# Side-chain swaps in a nanobody against a bacterial protein

The target is the bacterial Large polyvalent protein associated domain-containing protein, or possibly one domain of it.

Target sequence: MSEQKCRKVYVPVNLDVDAEGNIRPRLIRWIDGRVYEIDRLKHKCRAASTKVGGCGIRYTVMIGGHESFLYNEDEKWFVEAKEQCL

Starting nanobody, numbered sequentially like the target: EVQLVESGGGLVQPGGSLRLSCAASGFTFEYYAMGWFRQAPGQEREFVALIRSSDGSTDYSDSAKGRFTISRDNAKNTVYLQMNSLKPEDTGVYFCAAENIPFGGPSRDEVDYWGQGTQVTVSS

Predicted starting complex, target first:
Amino acid sequence: MSEQKCRKVYVPVNLDVDAEGNIRPRLIRWIDGRVYEIDRLKHKCRAASTKVGGCGIRYTVMIGGHESFLYNEDEKWFVEAKEQCL
Amino acid sequence: EVQLVESGGGLVQPGGSLRLSCAASGFTFEYYAMGWFRQAPGQEREFVALIRSSDGSTDYSDSAKGRFTISRDNAKNTVYLQMNSLKPEDTGVYFCAAENIPFGGPSRDEVDYWGQGTQVTVSS
């Protein structure tokens, strides 16, 4: 587990927004065309990304049984993208 | 639910061969890079081999190169590790691993799913 670099990648997202304005992220469309459905939202808080920079509302979401971070930075959504698959 | 179930481990003499299998379920197998790691008692888990989902390319640790071959069968949702010319240093628990989710999170692990492991013992 070497020095894995992450990069900041802005991504299309699908959101549900209720009548009170509460946002529930539903899926992320990845740059290779794959769609990752979000199973549920665990937590959200205002946070900065120390790995890739930027700040906003960080959503901790469950995808495939694992936690991932999804950031809403002034209505632009980004992830901390891993540099390499496996 | 996701499962990775390893099999094919056992006791073998030095110079012998074993073929490990890892049967996967609960996810779209063809989207995942698959790999093998091993762990000797008192040691950290170490990388052995991987096979990518995108183009089927492979990588091996220095200790595995030339002796081990990873392969996959997407129709059977199974990844294999053919281990030849086994040495006592290859002794350990071998774990199947799967990775596809490209998004970082609170965990530093890059592997999305781990199997339970299968024991390989190389001893005379």
């Amino acid at each position: 587990m070497s020095e894995q670099k992450c990069r900041k990648v802005y991504v299309p997202v699908n959101l549900d927004v209720d009548a009170e304005g509460n946002i529930r992220p539903r899926l992320i469309r990845w740059i290779d065309g794959r769609v990752y459905e979000i199973d549920r939202l665990k937590h959200k808080c205002r946070a900065a990304s120390t790995k890739v920079g930027g700040c906003g509302i960080r959503y901790t979401v469950m995808i495939g049984g694992h936690e991932s971070f999804l950031y809403n930075e002034d209505e632009k959504w980004f992830v901390e993208a891993k540099e390499q698959c496996l | 639910e996701v499962q990775l179930v390893e099999s094919g481990g056992g006791l073998v003499q030095p110079g012998g061969s074993l073929r490990l299998s890892c049967a996967a379920s609960g996810f779209t197998f063809e989207y995942y890079a698959m790999g093998w790691f091993r762990q000797a008692p008192g040691q950290e888990r170490e990388f052995v081999a991987l096979i990518r989902s995108s183009d089927g390319s492979t990588d091996y640790s220095d200790s595995a190169k030339g002796r081990f071959t990873i392969s996959r069968d997407n129709a059977k949702n199974t990844v294999y590790l053919q281990m030849n010319s086994l040495k006592p240093e290859d002794t350990g628990v071998y774990f199947c691993a799967a990775e596809n989710i490209p998004f970082g999170g609170p965990s530093r692990d890059e592997v999305d799913y781990w199997g339970q492991g299968t024991q390989v013992t190389v001893s005379s």

All structures and binding effects here are model predictions, and experiments might show otherwise.

## Variant 1

Q: In the starting template, CDR2's Arg52 grazes target Gln84, while CDR3's Asp112 has a salt bridge to target Lys82 and a backbone hydrogen bond to His66. What do Arg52Asn and Asp112Gln do?

A: Predicted binding is weaker, so the template stays. The variant cannot be placed reliably on the target. Glutamine may be too long for position 112, but either swap could be responsible.

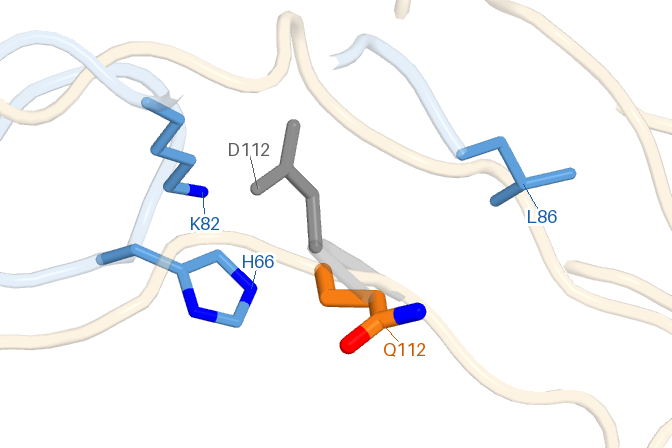
Asp112Gln is overlaid on the template's pose near target His66 and Lys82, with the old side chain gray, the new one orange and target residues blue. Only one of the repeated predictions is pictured each time, with dashes for its possible hydrogen bonds; the discussion ignores those that don't recur across predictions.

## Variant 2

Q: Ala33 (CDR1) and Glu99 (CDR3) brush the target's C-terminal end. Pro102 (CDR3) rests on target Trp30 and Tyr36 and shares a backbone hydrogen bond with Lys82. How do Ala33Ser, Glu99Ile and Pro102Ile fare?

A: Predicted binding is about the same, and the template is kept. Ser33 and Ile99 make no lasting contact. Ile102 keeps the backbone bond and lies against target Trp30 and Cys85, suggesting that another nonpolar residue can stand in for proline.

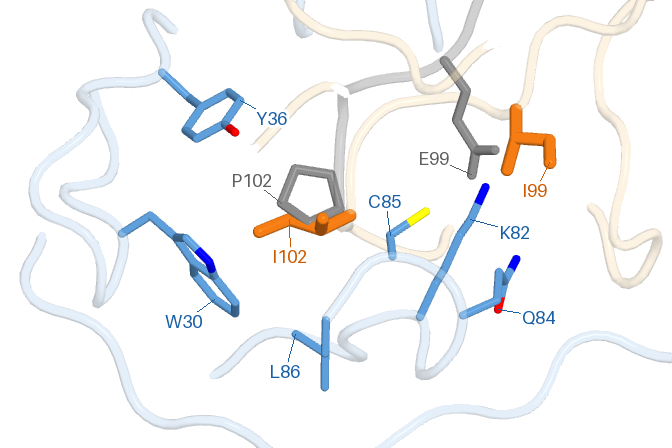
Pro102Ile and Glu99Ile appear with target Trp30, Tyr36, Lys82 and Cys85.

## Variant 3

Q: Leu50 (CDR2) touches target Leu86. In CDR3, Phe103 fills a pocket of target Ile28, Trp30, Tyr36, Ile63, Ser68 and Val79, and Pro106 lies against target Glu67 and Phe69. What follows from Leu50Met, Phe103Met and Pro106Tyr?

A: This variant is predicted to bind worse, and its position is uncertain. Flexible methionine may fill the largely hydrophobic pocket less well than a flat ring, though the other swaps could contribute.

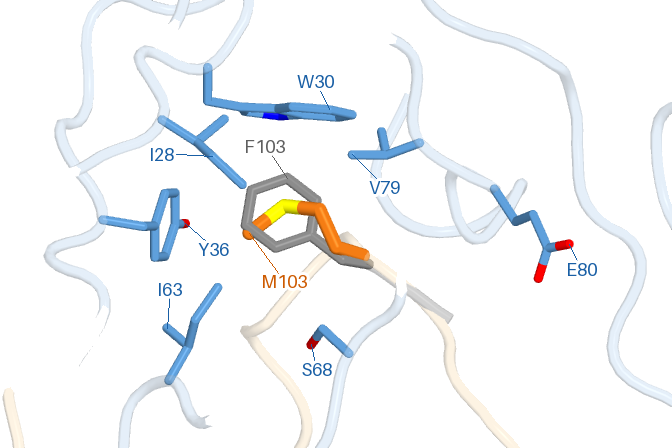
Phe103Met is shown among target Ile28, Trp30, Tyr36 and Ile63.

## Variant 4

Q: Met34 (CDR1) has no regular partner on the target, while Pro106 meets target Glu67 and Phe69. What happens with Met34Ala and Pro106Tyr?

A: The result is expected to be a weaker binder, with no dependable placement. Tyrosine may fit poorly where compact proline sat, or alanine may leave a cavity inside the nanobody.

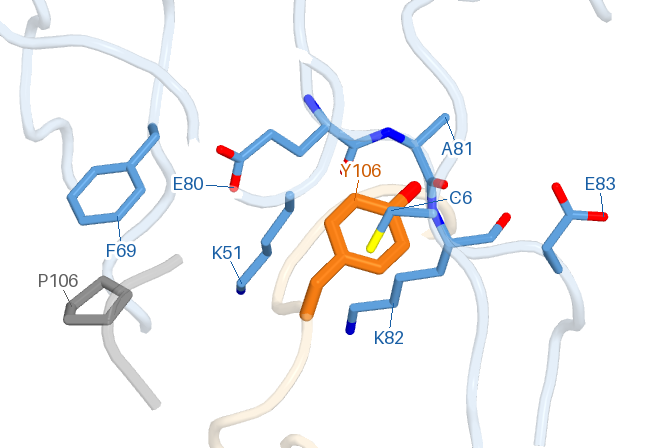
Pro106Tyr is overlaid on the template's pose near target Lys51, Phe69 and Glu80.

## Variant 5

Q: Glu30 (CDR1), Ser54 (CDR2) and Arg108 (CDR3) all lack lasting contact with the target. What do Glu30Arg, Ser54Ile and Arg108Glu do?

A: Predicted binding is stronger, and this becomes the template. The binder shifts, Ile54 meets target Ile31 and Leu86, and binder Leu50 and Arg52 settle against target Gln84. Arg30 and Glu108 find no regular partner. Added hydrophobic contact is a plausible reason, but the charge reversals could also act at a distance.

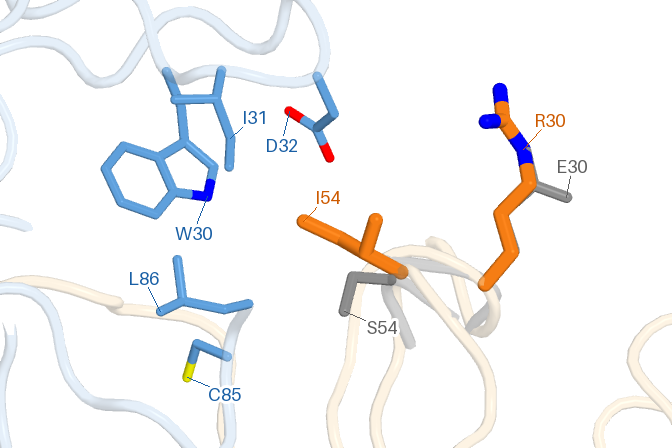
Ser54Ile and Glu30Arg appear with target Ile31 and Leu86, the old binder overlaid on the new pose.

## Variant 6

Q: In CDR3, Ile101 touches target Tyr36 and Ile63 and has a backbone hydrogen bond to Lys82. Gly104 pairs its backbone with those of target Phe69 and Glu80, and Asp109 grazes target Met1. How do Ile101Glu, Gly104His and Asp109Arg fare?

A: The variant is predicted to bind better and becomes the template. His104 keeps the backbone bonds and adds contact with target Cys6, Glu80 and Lys82. Glu101 meets target Cys85, while Arg109 stays free. The binder shifts again, bringing its Thr28 onto target Gly64. Histidine may cover surface that glycine leaves bare, although its share is not isolated.

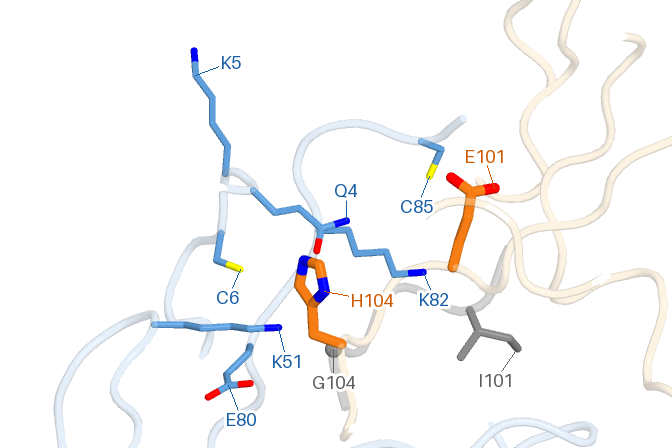
Gly104His and Ile101Glu are shown with target Cys6, Glu80, Lys82 and Cys85.

## Variant 7

Q: Thr28 (CDR1) pairs backbones with target Gly64, Phe103 occupies the pocket, and Pro106 touches target Glu67 and Phe69. What comes of Thr28Leu, Phe103Asp and Pro106Glu?

A: Predicted binding is far weaker, and no trustworthy arrangement emerges. Burying aspartate among nonpolar residues is probably costly, and Glu106 may also repel target Glu67.

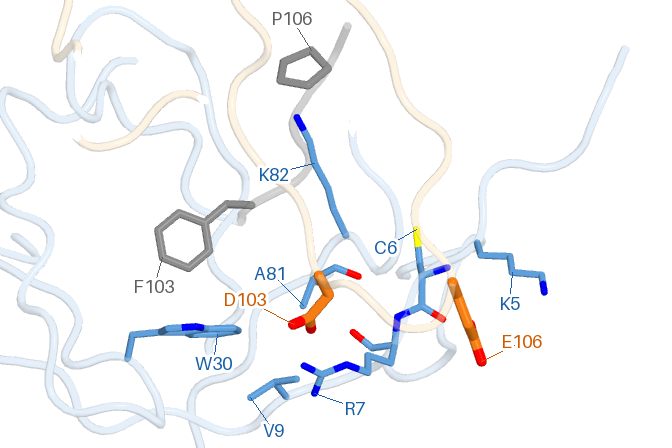
Phe103Asp and Pro106Glu are overlaid on the template's pose with target Cys6, Trp30 and Lys82.

## Variant 8

Q: In CDR3, Gly105 skims target Lys51, Glu67, Ser68 and Phe69, and Tyr113 hydrogen-bonds to the backbone of target Gly65. What do Gly105Val and Tyr113Ala do?

A: This is expected to be a much weaker binder, and its contacts are unresolved. Branched valine may crowd the loop where it runs along a target strand, while alanine lacks tyrosine's hydrogen-bonding hydroxyl.

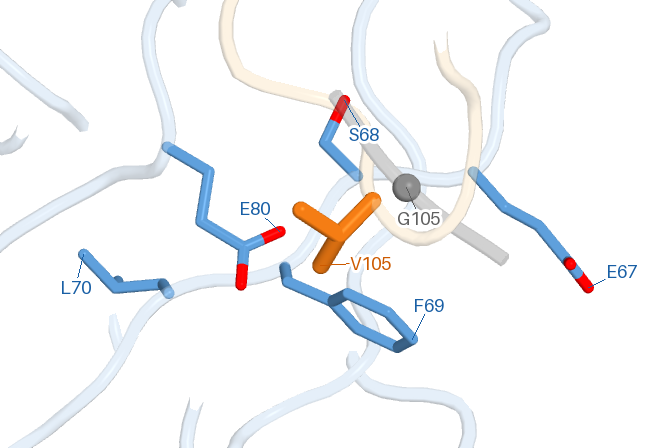
Gly105Val is overlaid on the template's pose beside target Glu67, Ser68 and Phe69.

## Variant 9

Q: In CDR1, Phe27 brushes target Gly64 and Thr28 bonds to it, while CDR3's Phe103 sits in the pocket. What about Phe27Leu, Thr28Asn and Phe103Val?

A: The variant is predicted to bind far worse and has no clear placement. Valine is hydrophobic but probably too small for the pocket. The other swaps may also disturb CDR1.

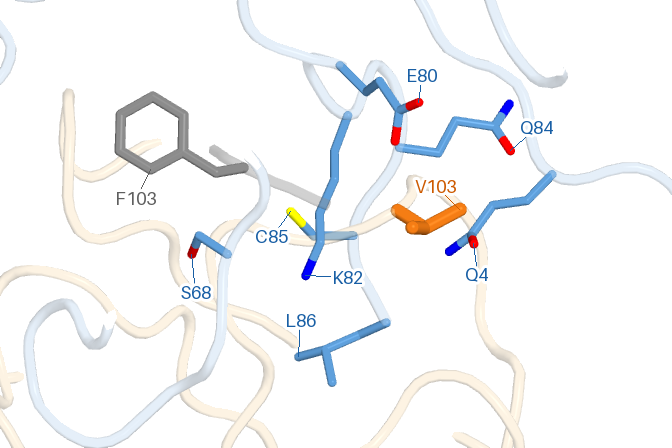
Phe103Val is overlaid on the template's pose with target Ser68, Glu80 and Lys82.

## Variant 10

Q: Ile54 now lightly touches target Trp30, Asp32, Arg34 and Tyr36. His104 pairs backbones with target Phe69 and Glu80, and Gly105 skims the Phe69 strand. How do Ile54Arg, His104Pro and Gly105Arg fare?

A: Predicted binding is much weaker, with the geometry left in doubt. Proline has no backbone NH to donate, so it likely breaks the pairing, and arginine may not fit in glycine's place.

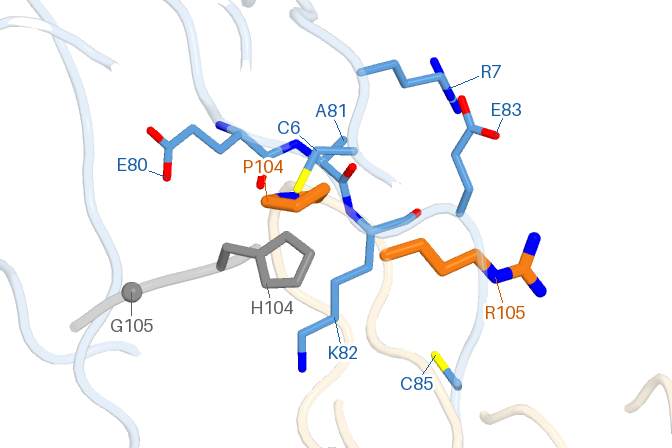
His104Pro and Gly105Arg are overlaid on the template's pose near target Cys6, Glu80 and Lys82.

## Variant 11

Q: Arg30 has a backbone hydrogen bond to target Arg34, and Ile54 grazes the patch around target Trp30 and Asp32. What happens with Arg30Trp and Ile54Glu?

A: The pair is expected to give a far weaker binder. No reliable contacts are available to explain this. Glu54 might repel target Asp32, or bulky tryptophan might displace CDR1.

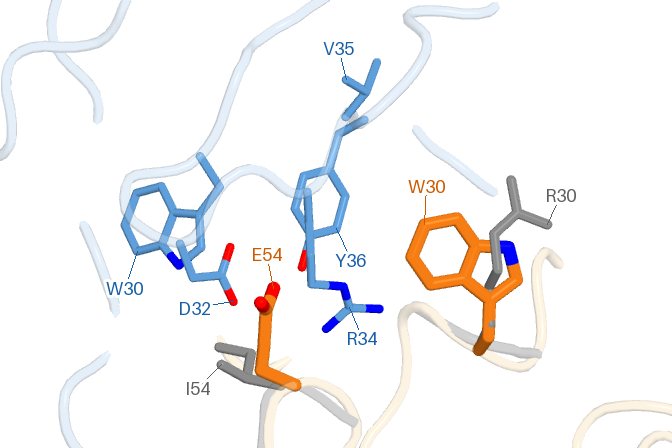
Ile54Glu and Arg30Trp are overlaid on the template's pose near target Trp30, Asp32 and Arg34.

## Variant 12

Q: Ala33 has no lasting contact in this template, and Phe103 lies in the pocket with target Ile28 and Val79. What do Ala33Val and Phe103Tyr do?

A: The variant is predicted to bind much worse and cannot be positioned with confidence. The pocket may have neither room nor a partner for tyrosine's hydroxyl, though Val33 could instead upset the binder's loops.

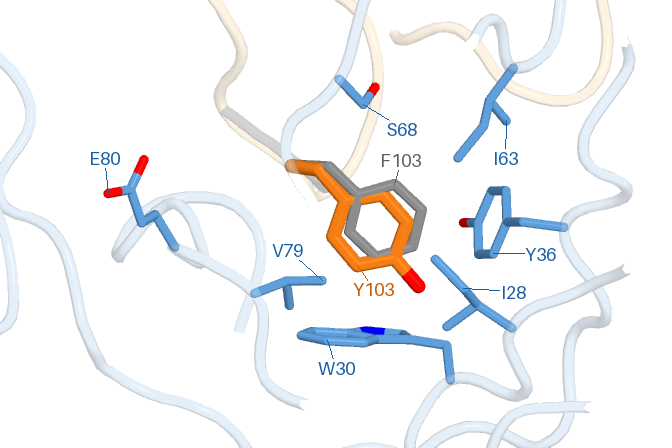
Phe103Tyr is shown among target Ile28, Trp30, Ser68 and Val79.

## Variant 13

Q: Tyr31 (CDR1) lies against target Tyr36, Ile63 and Gly64 and hydrogen-bonds to the backbone of Glu37. Pro106 touches target Glu67 and Phe69. What follows from Tyr31Arg and Pro106Phe?

A: Predicted binding is far weaker, and the new contacts are unknown. Arginine may lose the ring's packing, and phenylalanine, like tyrosine earlier, may be too bulky at 106.

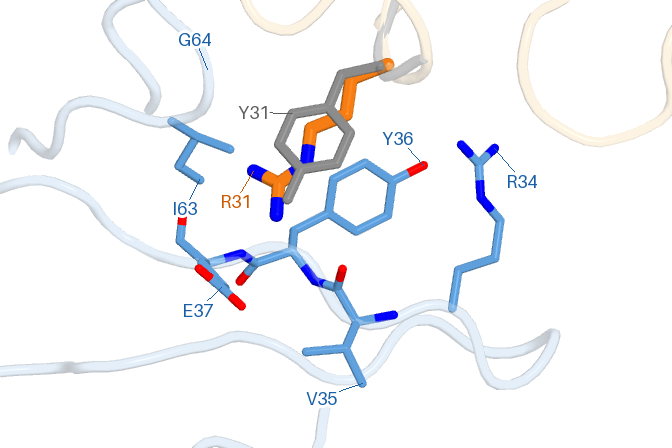
Tyr31Arg is overlaid on the template's pose near target Tyr36, Glu37 and Ile63.

## Variant 14

Q: In CDR3, Asn100 and Asp112 both touch and hydrogen-bond to target His66, and Asn100 has a backbone bond to target Lys82. How do Asn100Thr and Asp112Tyr fare?

A: This variant is expected to be a much weaker binder, lacking a settled pose. A branched threonine and a large ring probably cannot reproduce the polar contacts around target His66.

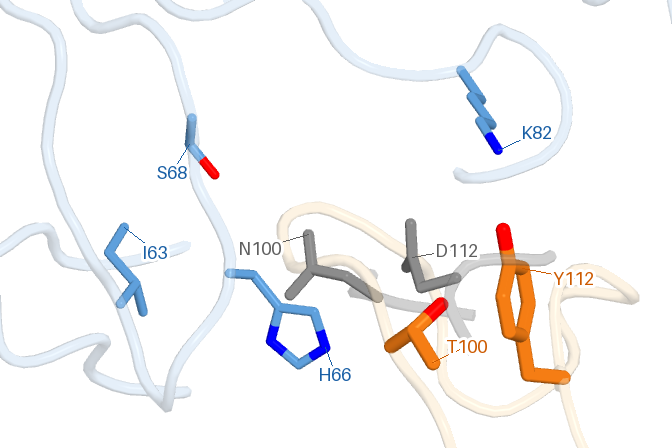
Asn100Thr and Asp112Tyr appear with target His66 and Lys82.

## Variant 15

Q: Thr28 touches and pairs backbones with target Gly64, and Tyr113 hydrogen-bonds to the backbone of target Gly65. What do Thr28Ser and Tyr113Asn do?

A: Predicted binding is much weaker. Ser28 keeps threonine's contacts, but Asn113 has no regular partner, and binder Tyr31 loses its bond to target Glu37. This points to position 113, where asparagine, like alanine, is probably too short, although serine is not ruled out.

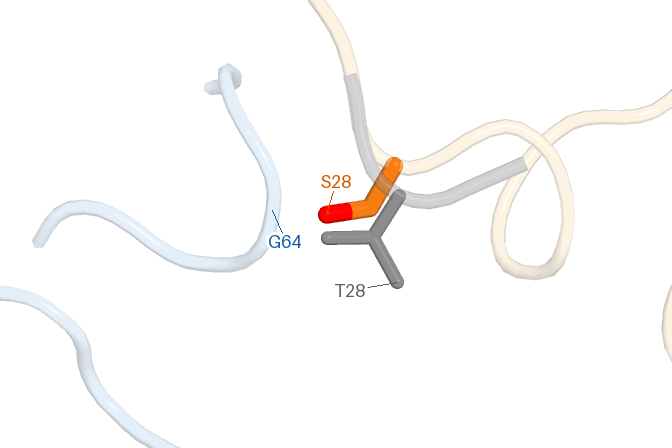
Thr28Ser is shown beside target Gly64.

## Variant 16

Q: Glu99 now forms a salt bridge with target Lys82, and His104 pairs backbones with target Phe69 and Glu80. What comes of Glu99Pro and His104Pro?

A: The variant is predicted to bind far worse, with no dependable structure for the complex. Proline at 104 again likely disrupts the pairing, while proline at 99 removes a charge and may distort CDR3.

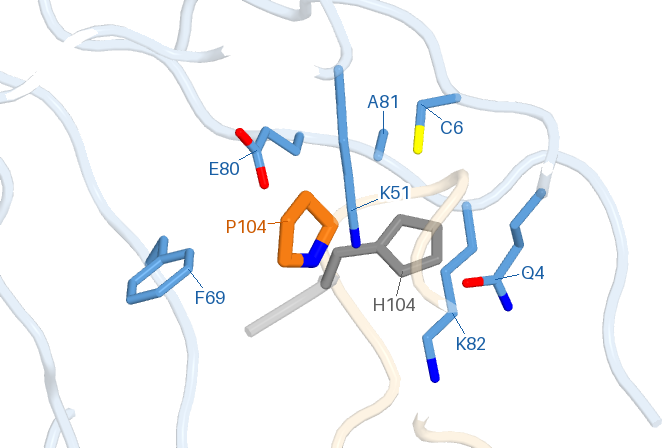
His104Pro is overlaid on the template's pose near target Phe69, Glu80 and Lys82.

## Variant 17

Q: Tyr32 (CDR1) hydrogen-bonds to the backbone of target Gly64, Phe103 fills the pocket, and Asp112 bonds to target His66. What about Tyr32His, Phe103Met and Asp112Leu?

A: A far weaker binder is expected, and its placement is unclear. Each swap could cost something: histidine has less reach, methionine lacks the ring, and leucine's side chain cannot hydrogen-bond.

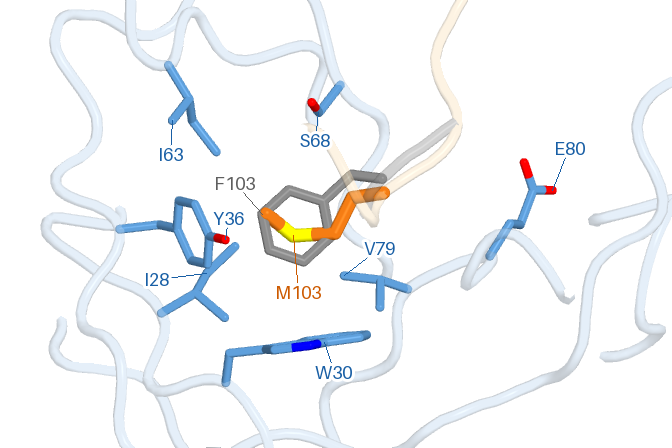
Phe103Met appears with target Trp30, Tyr36, Ile63 and Val79.

## Variant 18

Q: Ala97, at the base of CDR3, has no regular target partner. Pro102 rests on target Trp30 and Tyr36 and pairs backbones with Lys82. How do Ala97Asp and Pro102Met fare?

A: Predicted binding is essentially unchanged, so the template stays. Asp97 remains out of contact, while Met102 keeps proline's contacts and adds target Cys85. Gains and losses elsewhere may cancel: Phe103, for example, gains a backbone bond to target His66 as His104 loses its bond to target Phe69.

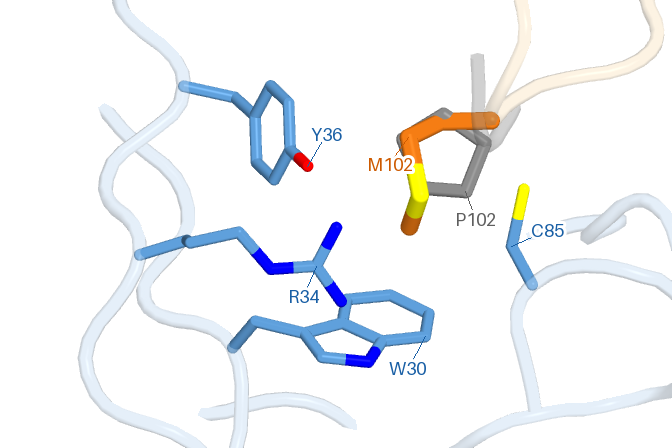
Pro102Met is shown with target Trp30, Tyr36 and Cys85.

## Variant 19

Q: In CDR3, Arg109 makes no lasting contact, and Asp112 touches and hydrogen-bonds to target His66. What do Arg109Asp and Asp112Asn do?

A: This variant is predicted to bind better and becomes the template. Asn112 keeps the contacts with target His66, and Asp109 stays free. Binder Tyr32 now lies against target Gly64, Pro102 reaches target Cys85, and Asn100 gains a hydrogen bond to target Lys82. Asparagine may suit 112 because it keeps aspartate's size and hydrogen bonding, but the charge reversal at 109 could also matter.

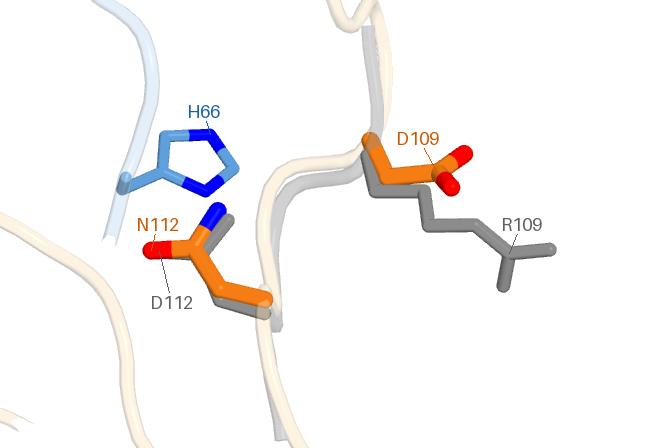
Asp112Asn and Arg109Asp appear with target His66.

## What the target wants

Variant 19 is the best design overall and is predicted to bind far better than the start. It carries Glu30Arg, Ser54Ile, Ile101Glu, Gly104His, Arg108Glu and Asp112Asn, with position 109 back at aspartate.

Final sequence: EVQLVESGGGLVQPGGSLRLSCAASGFTFRYYAMGWFRQAPGQEREFVALIRSIDGSTDYSDSAKGRFTISRDNAKNTVYLQMNSLKPEDTGVYFCAAENEPFHGPSEDEVNYWGQGTQVTVSS

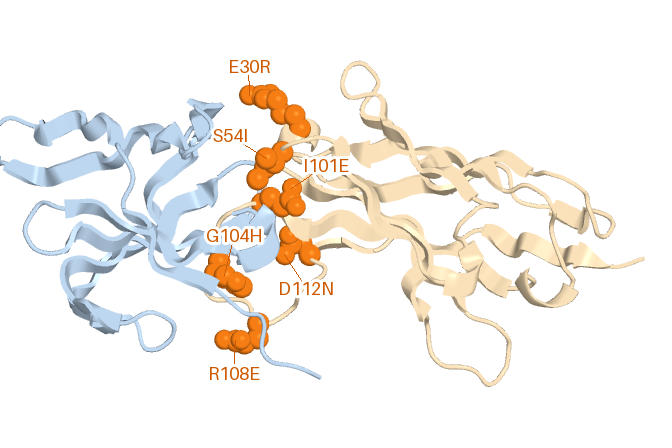
The final complex shows the target in pale blue and the binder in pale orange, with side chains that differ from the start as orange spheres.

Because the swaps come in groups, preferences at single positions are inferences. The predictions favor an interface led by CDR3, with Phe103 in the hydrophobic pocket around target Trp30, Tyr36 and Ile63. Beside it, they favor a nonpolar residue at 102 (proline, isoleucine or methionine), histidine at 104 with its backbone paired to the target's strands, glycine at 105 and proline at 106.

Around this core, they favor short polar residues, Asn100 and Asn112, at target His66, and tyrosines at 31, 32 and 113 that reach the target's backbone. Binder Thr28 pairs with target Gly64, and nonpolar Ile54 meets target Cys85. Glu99 and Glu108 form salt bridges with target Lys82 and Lys51 respectively, though their individual value is untested.

The predictions argue against replacing Phe103, even with tyrosine. They also disfavor proline at 104, added bulk at 105, aromatic or acidic residues at 106, longer or nonpolar residues at 112, and short side chains at 113.